# Remodelling a minibinder against a Psychromonas acetyltransferase

The target was spermine/spermidine N-acetyltransferase from Psychromonas. The site was a stretch of β-strand flanked by helices and a loop.

Target sequence: MRTMPDNIKICKKNQLDLLRAISIETYRDTFSNSNSETLMTHYFQDALNKEKLQAELNHPNSTFYFIYVAKKVAGFLKVNVMSAQTDIKDYHALEIERFYIRKSFLRKGLGKQLMNFTCDLARQENKEFIWLGVWENNIPALHFYKKMGFYKIGTHPFNMAGDIQTDLLLQKDL

Starting binder, 66 residues: MEFYVFRVTKADAEELARRLGAPEPSFVIPLRDGRRIRVIVSDDPHTLSPDEVMEEIKRLVEEASA

The two are predicted to dock like this:
Amino acid sequence: MRTMPDNIKICKKNQLDLLRAISIETYRDTFSNSNSETLMTHYFQDALNKEKLQAELNHPNSTFYFIYVAKKVAGFLKVNVMSAQTDIKDYHALEIERFYIRKSFLRKGLGKQLMNFTCDLARQENKEFIWLGVWENNIPALHFYKKMGFYKIGTHPFNMAGDIQTDLLLQKDL
Amino acid sequence: MEFYVFRVTKADAEELARRLGAPEPSFVIPLRDGRRIRVIVSDDPHTLSPDEVMEEIKRLVEEASA
Repeated sequence: MRTMPDNIKICKKNQLDLLRAISIETYRDTFSNSNSETLMTHYFQDALNKEKLQAELNHPNSTFYFIYVAKKVAGFLKVNVMSAQTDIKDYHALEIERFYIRKSFLRKGLGKQLMNFTCDLARQENKEFIWLGVWENNIPALHFYKKMGFYKIGTHPFNMAGDIQTDLLLQKDL
Repeated sequence: MEFYVFRVTKADAEELARRLGAPEPSFVIPLRDGRRIRVIVSDDPHTLSPDEVMEEIKRLVEEASA
């Protein structure tokens, strides 16, 4: 029925500081057990610096969304289409690049709500599928995506502090 | 169809394309077992070096031919 729930809003360009803060929180939650504080701080300066995030906010084929509970940001979503996609550049697809619900807001159905919103976006743009990458050791995320109907279509290796790690590439048909 | 995707910097993609005889820096190598290797330009700080990518490509080619 509605394609935009009242509690999901586009992230505006003037919300850069908020976006950076939640992005840092996301990275810490995902990788804190595998990286030292020093390595994480260098990553935040290099990959999550304000200039890079501002460029991402300004990209016409990438969009950030916040999901709220009351007036608090409970999570965020980054979707990419067309040439903004990071691995699979199939224009029939929408990529979820970032999908995060803050720990204090878990078990309230927000993950499913945000996923349903994402599927509605993709259908409105006549996309045939959604895809994403997820670190193979992120077990809670893998369980969630499997429940949402995603399946493995590939892998993407990456270097984390001298160790080669693996993202799984997952797809959901629409 | 299963993918094995390498994200590399633009400069490294150009070097890999040259080493592998690809006409463009973003390219695909089909494997005998039906998998596909993709090389994609990215500014992700976790990219692999050209030597690391070549080692992984060699390993995948050998796996697909076994």

All structures and binding outcomes here were computed by a predictive model, and none was measured.

The binder's first strand paired with target Ile153 and Thr155, while its loop around His46 lay against target Tyr43, Phe158 and Asn159. Each step made replacements in the reference, meaning the best binder so far.

## Val5 to Lys and Glu56 to Met

Binder Val5, in the first strand, touched target Asp87 and Leu169 and paired with Thr155; helical Glu56 grazed target Ile164. With these replacements, the interaction was predicted to be disfavoured. No reliable pose emerged, and neither could be blamed separately.

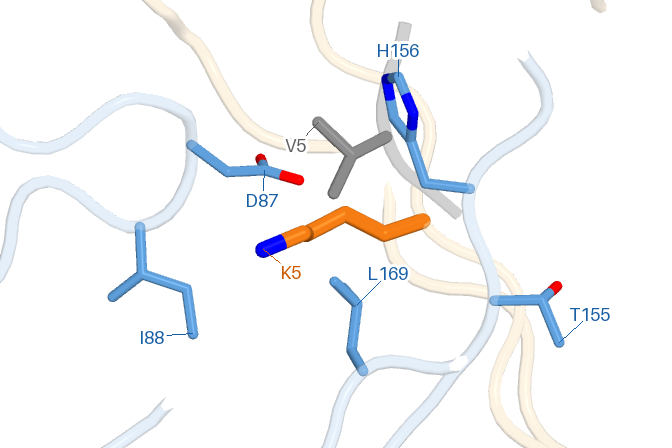
Val5 to Lys near target Asp87, Thr155 and Leu169, with the old side chain gray, the new orange and target residues blue. In every panel, a dashed line is a polar contact in that particular model; only those that persist from model to model count as bonds in the text.

## Glu2 to Trp

Binder Glu2, just before the first strand, formed a salt bridge with target Lys152. The variant showed better predicted binding and became the reference. Trp2 lay across target Lys152, Ile153 and Gly154, though binder Leu48 lost touch with target Asn159. The broad ring probably offered more than an exposed charge pair.

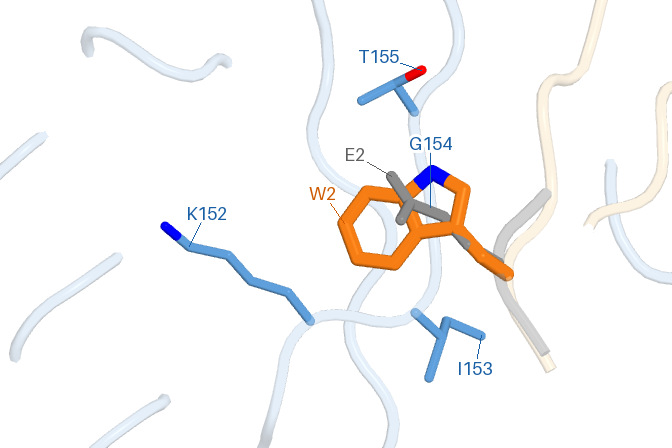
Glu2 to Trp beside target Lys152, Ile153 and Gly154.

## Phe3 to Arg

Binder Phe3 touched target Ile88, and its backbone paired with Ile153 and Thr155. The modelled interaction lost much strength against the reference, with no dependable pose. A charge may be poorly tolerated among these nonpolar neighbours.

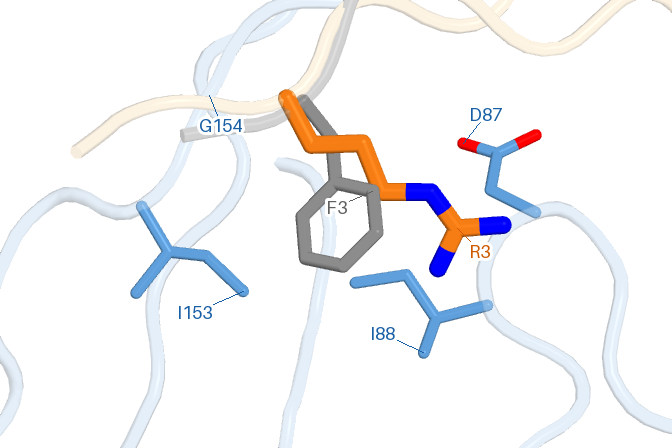
Phe3 to Arg, laid onto the earlier pose, near target Ile88 and Ile153.

## His46 to Arg

Binder His46 contacted target Tyr43, Phe158, Asn159 and Met160. The variant roughly kept its predicted affinity, and the reference stood. Arg46 retained only the Phe158 contact and a backbone hydrogen bond to Asn159, suggesting that the main chain mattered most here.

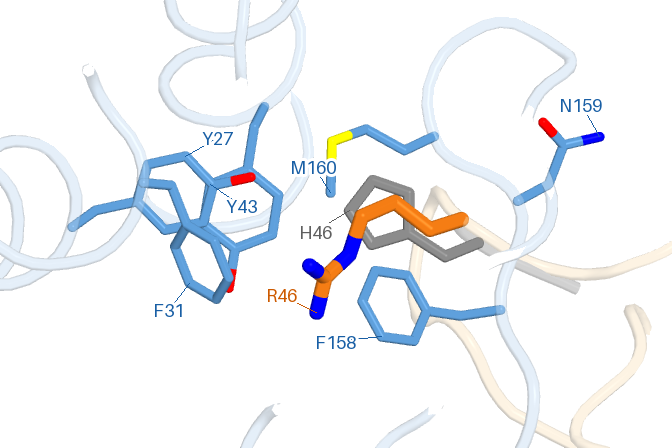
His46 to Arg among target Tyr43, Phe158, Asn159 and Met160.

## Phe3 to Ile and Glu52 to Arg

Binder Phe3 rested against target Ile88, while helical Glu52 brushed target Asn159 and Ile164. The binder bearing both replacements was predicted to stick far better and became the reference.

Ile3 kept the strand pairing without touching Ile88, Arg52 only skimmed Ile164, and binder Trp2 gained contact with target Thr155. Being β-branched, isoleucine may have steadied the strand, but neither replacement was tested alone.

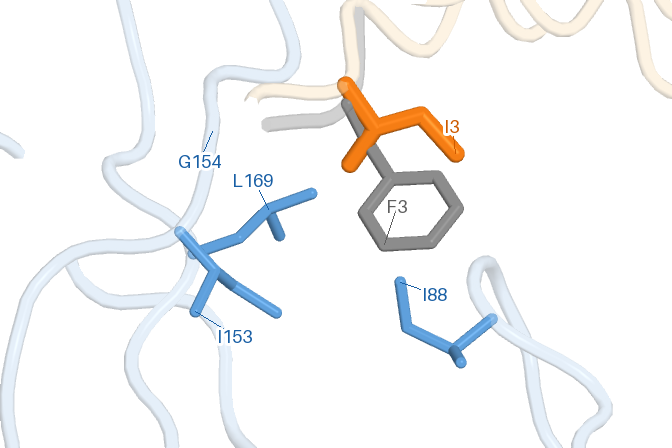
Phe3 to Ile near target Ile88, Ile153 and Leu169.

## Ile3 to Arg

Binder Ile3 held target Ile153 and Thr155 through backbone hydrogen bonds. The model suggested that arginine left affinity far lower. It gave no convincing pose, so the side chain seemed to matter even where the backbone made the contacts.

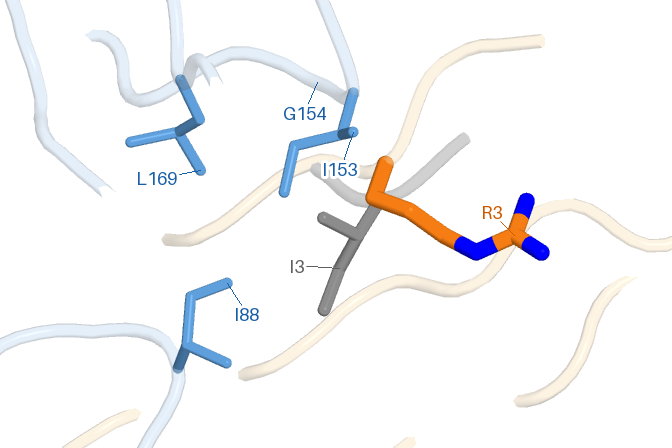
Ile3 to Arg, laid onto the earlier pose, near target Ile88, Ile153 and Leu169.

## Phe6 to Ile

Binder Phe6, in the first strand, lay against target Pro157. With isoleucine, the interaction was predicted to be strongly disfavoured. Ile6 still touched Pro157, but binder Trp2 lost target Thr155. A flat aromatic face probably suited the proline ring better than a branched chain.

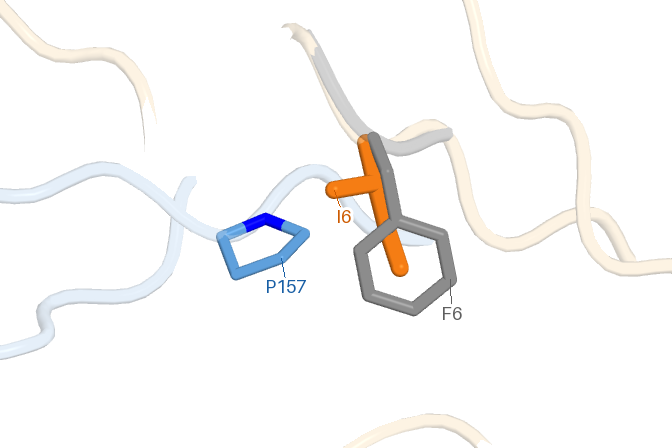
Phe6 to Ile beside target Pro157.

## Trp2 to His

Binder Trp2 covered target Lys152 through Thr155. The histidine variant showed much poorer predicted binding and could not be placed reliably. Its smaller, more polar ring presumably could not cover the same surface.

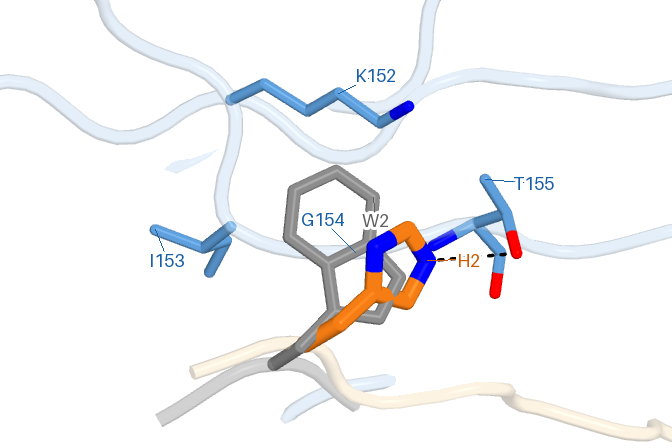
Trp2 to His beside target Lys152 through Thr155.

## Trp2 to Glu

This step returned binder Trp2, lying along target Lys152 through Thr155, to the starting residue. The computed interaction lost strength against the reference. Glu2 recovered its salt bridge with Lys152, which may explain why it fared less badly than histidine.

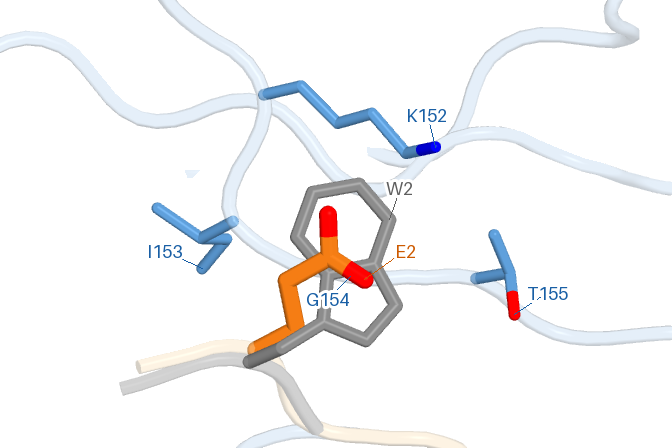
Trp2 to Glu beside target Lys152 through Thr155.

## Trp2 to Glu and Val5 to Ile

Binder Trp2 spanned target Lys152 through Thr155, and Val5 sat against target Asp87 and Leu169. The variant lost much of its predicted affinity.

Glu2 again bridged to Lys152, and Ile5 kept valine's contacts. Binder Arg38 gained a hydrogen bond to the backbone of target Ile88, while binder Ile40 left target Lys89. The loss exceeded that with Glu2 alone, hinting at little spare room around position 5.

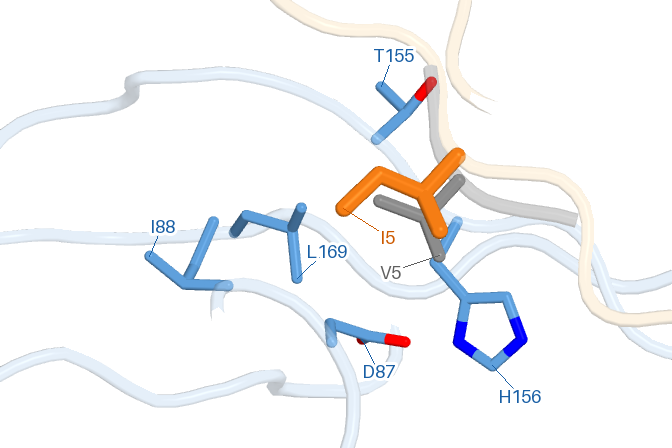
Val5 to Ile near target Asp87, Thr155 and Leu169.

## Phe6 to Tyr and Leu48 to Phe

Binder Phe6 and the loop residue Leu48 both touched target Pro157, with the leucine also reaching Phe158. The binder bearing both replacements was expected to stick far worse than the reference. No trustworthy pose was found; either larger side chain might have crowded the proline.

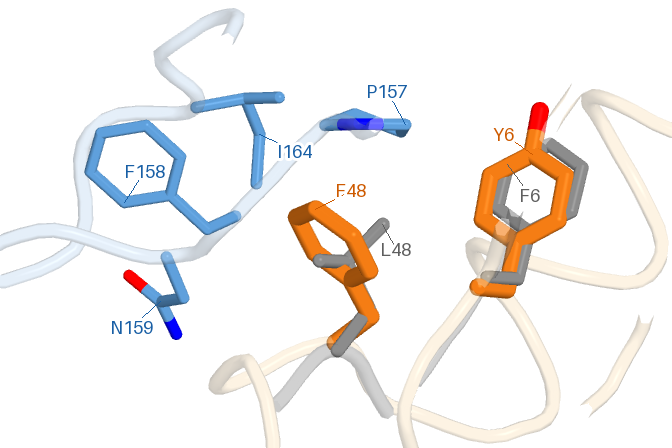
Phe6 to Tyr and Leu48 to Phe, laid onto the earlier pose, near target Pro157 and Phe158.

## Ile40 to Val

Binder Ile40, in the third strand, leaned on target Lys89. The model suggested that valine left affinity higher, and this became the reference. Val40 touched the same lysine, so the contacts did not explain the gain.

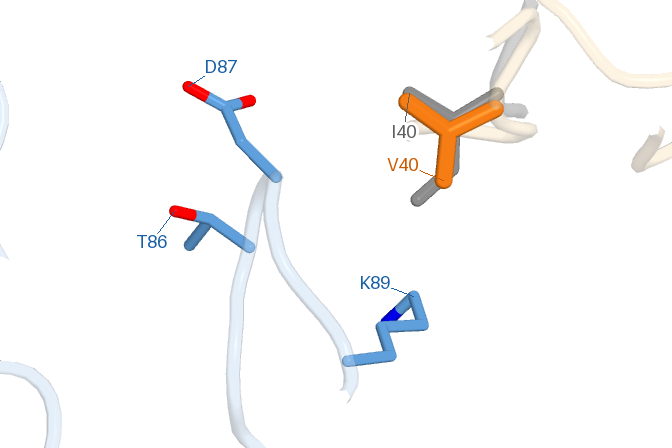
Ile40 to Val near target Thr86, Asp87 and Lys89.

## Ile3 to Arg, with Val40 in place

Binder Ile3 still paired with target Ile153 and Thr155. With arginine, the interaction was predicted to be strongly disfavoured. Again no reliable pose emerged, consistent with a long, charged side chain being unwelcome here.

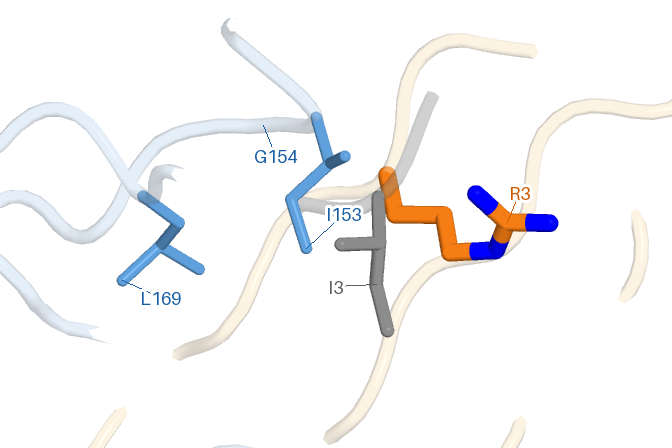
Ile3 to Arg, laid onto the earlier pose, near target Ile153, Gly154 and Leu169.

## Trp2 to Ser and Thr47 to Tyr

Binder Trp2 covered target Lys152 through Thr155, while the loop residue Thr47 hardly reached target Asn159. The variant showed far poorer predicted binding.

Ser2 hydrogen-bonded to the backbone of target Ile153, and Tyr47 remained peripheral. Among other shifts, binder His46 gained target Tyr27 but lost a hydrogen bond to Asn159. Removing tryptophan's broad surface was the likelier cause, though it was not isolated here.

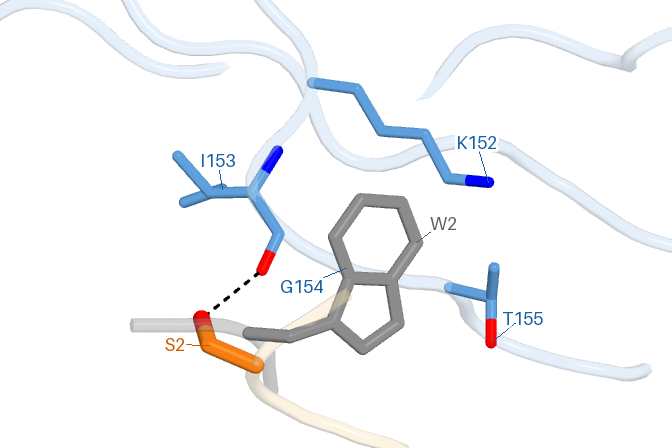
Trp2 to Ser beside target Lys152 through Thr155.

## His46 to Arg and Ser65 to Glu

Binder His46 contacted target Tyr43, Phe158 and Asn159; Ser65, in the binder's second helix, made no lasting contact. The modelled interaction gained strength, and both replacements entered the reference.

Arg46 kept those neighbours and the backbone pairing with Asn159. Binder Pro45 gained target Asp46, while binder Val40 lost target Lys89. Arginine alone had been neutral earlier, so Glu65 or the intervening replacements may have contributed; the contacts did not settle it.

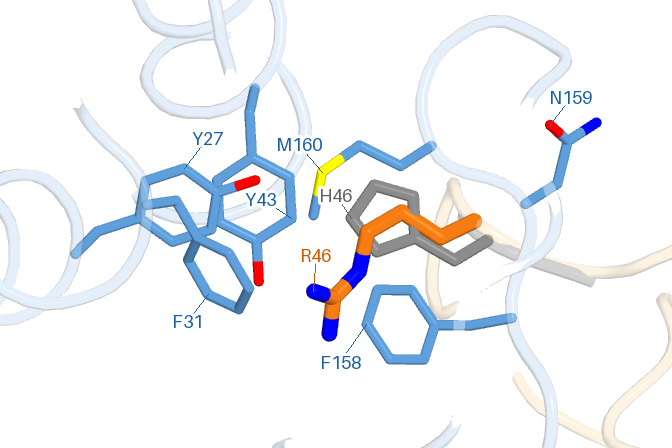
His46 to Arg among target Tyr43, Phe158 and Asn159.

## Arg38 to Pro and Arg46 to Pro

Binder Arg38, in the third strand, hydrogen-bonded to the backbone of target Asp87, and binder Arg46 paired with target Asn159. The variant lost predicted affinity heavily and had no dependable pose. Proline lacks an amide hydrogen and restricts the backbone, so it could have disrupted either position.

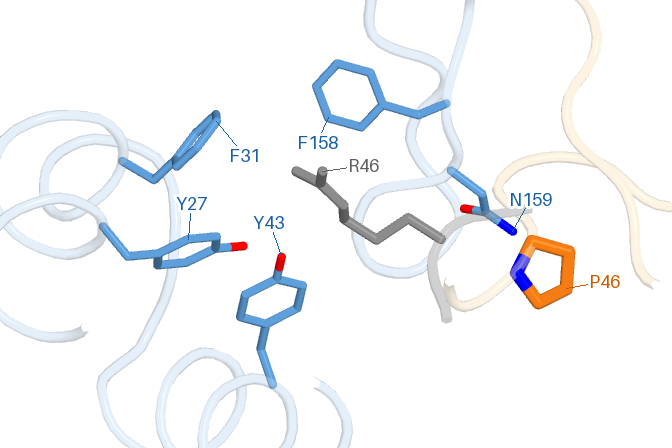
Arg46 to Pro, laid onto the earlier pose, near target Tyr43, Phe158 and Asn159.

## Ile3 to Arg and Tyr4 to His

Binder Ile3 paired with target Ile153 and Thr155, and its neighbour Tyr4 grazed Thr155. The binder bearing both replacements was predicted to stick far worse than the reference.

Arg3 kept the pairing and touched target Ile88, and His4 hydrogen-bonded to Thr155, but binder Arg38 lost its bond to target Asp87. Earlier steps made Arg3 the likelier culprit.

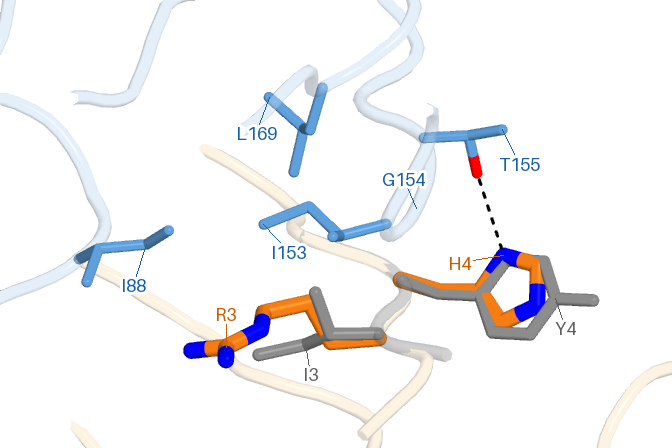
Ile3 to Arg and Tyr4 to His near target Ile88, Ile153 and Thr155.

## Arg38 to Trp and Asp44 to Gln

Binder Arg38 bonded to the backbone of target Asp87, while the loop residue Asp44 brushed target Tyr43. The model suggested that the pair left affinity far lower. No convincing pose resulted. Losing arginine's hydrogen bond was a plausible cause, but Gln44 could not be excluded.

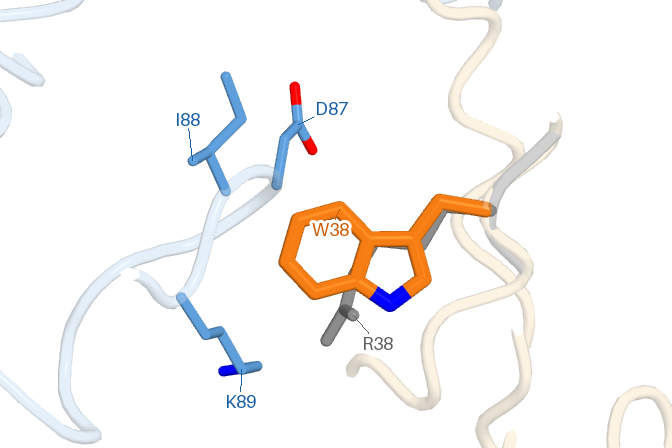
Arg38 to Trp, laid onto the earlier pose, near target Asp87, Ile88 and Lys89.

## The final design and what the target wants

The best design carried Glu2 to Trp, Phe3 to Ile, Ile40 to Val, His46 to Arg, Glu52 to Arg and Ser65 to Glu. It was predicted to bind far better than the starting binder, with a confidently modelled interface.

Final sequence: MWIYVFRVTKADAEELARRLGAPEPSFVIPLRDGRRIRVVVSDDPRTLSPDRVMEEIKRLVEEAEA

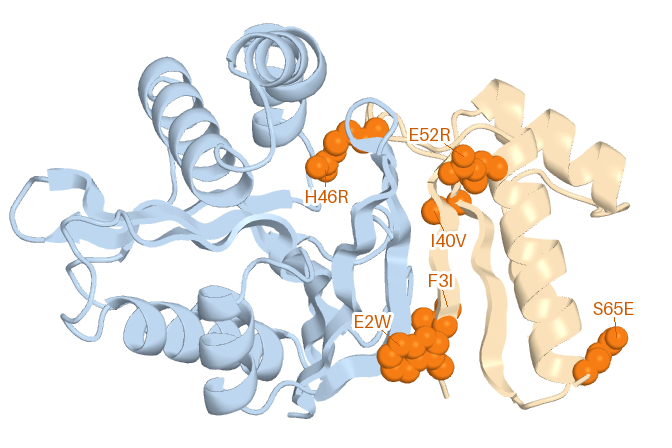
The final complex, with the target pale blue, the binder pale orange and side chains that differ from the start as orange spheres.

The predictions favoured a binder strand paired with target Ile153 and Thr155. Along it they preferred a broad tryptophan at position 2, a compact valine at 5 against target Asp87 and Leu169, and phenylalanine at 6 against target Pro157. Isoleucine at 3 was favoured together with Arg52, and valine was preferred to isoleucine at 40.

Binder Arg7, never varied, formed a salt bridge with target Asp87, whose backbone accepted a hydrogen bond from binder Arg38. In the binder's loop, Pro45 met target Tyr43, Asp46 and Ala47, and Leu48 met target Pro157, Phe158 and Ile164. Position 46 accepted histidine or arginine, both pairing with the backbone of target Asn159.

The predictions argued against arginine at 3, smaller polar residues at 2 and isoleucine at 6. Less certainly, because these came in paired replacements, they also disfavoured charge or extra bulk at 5, larger side chains at 6 and 48, proline at 46, and proline or tryptophan at 38.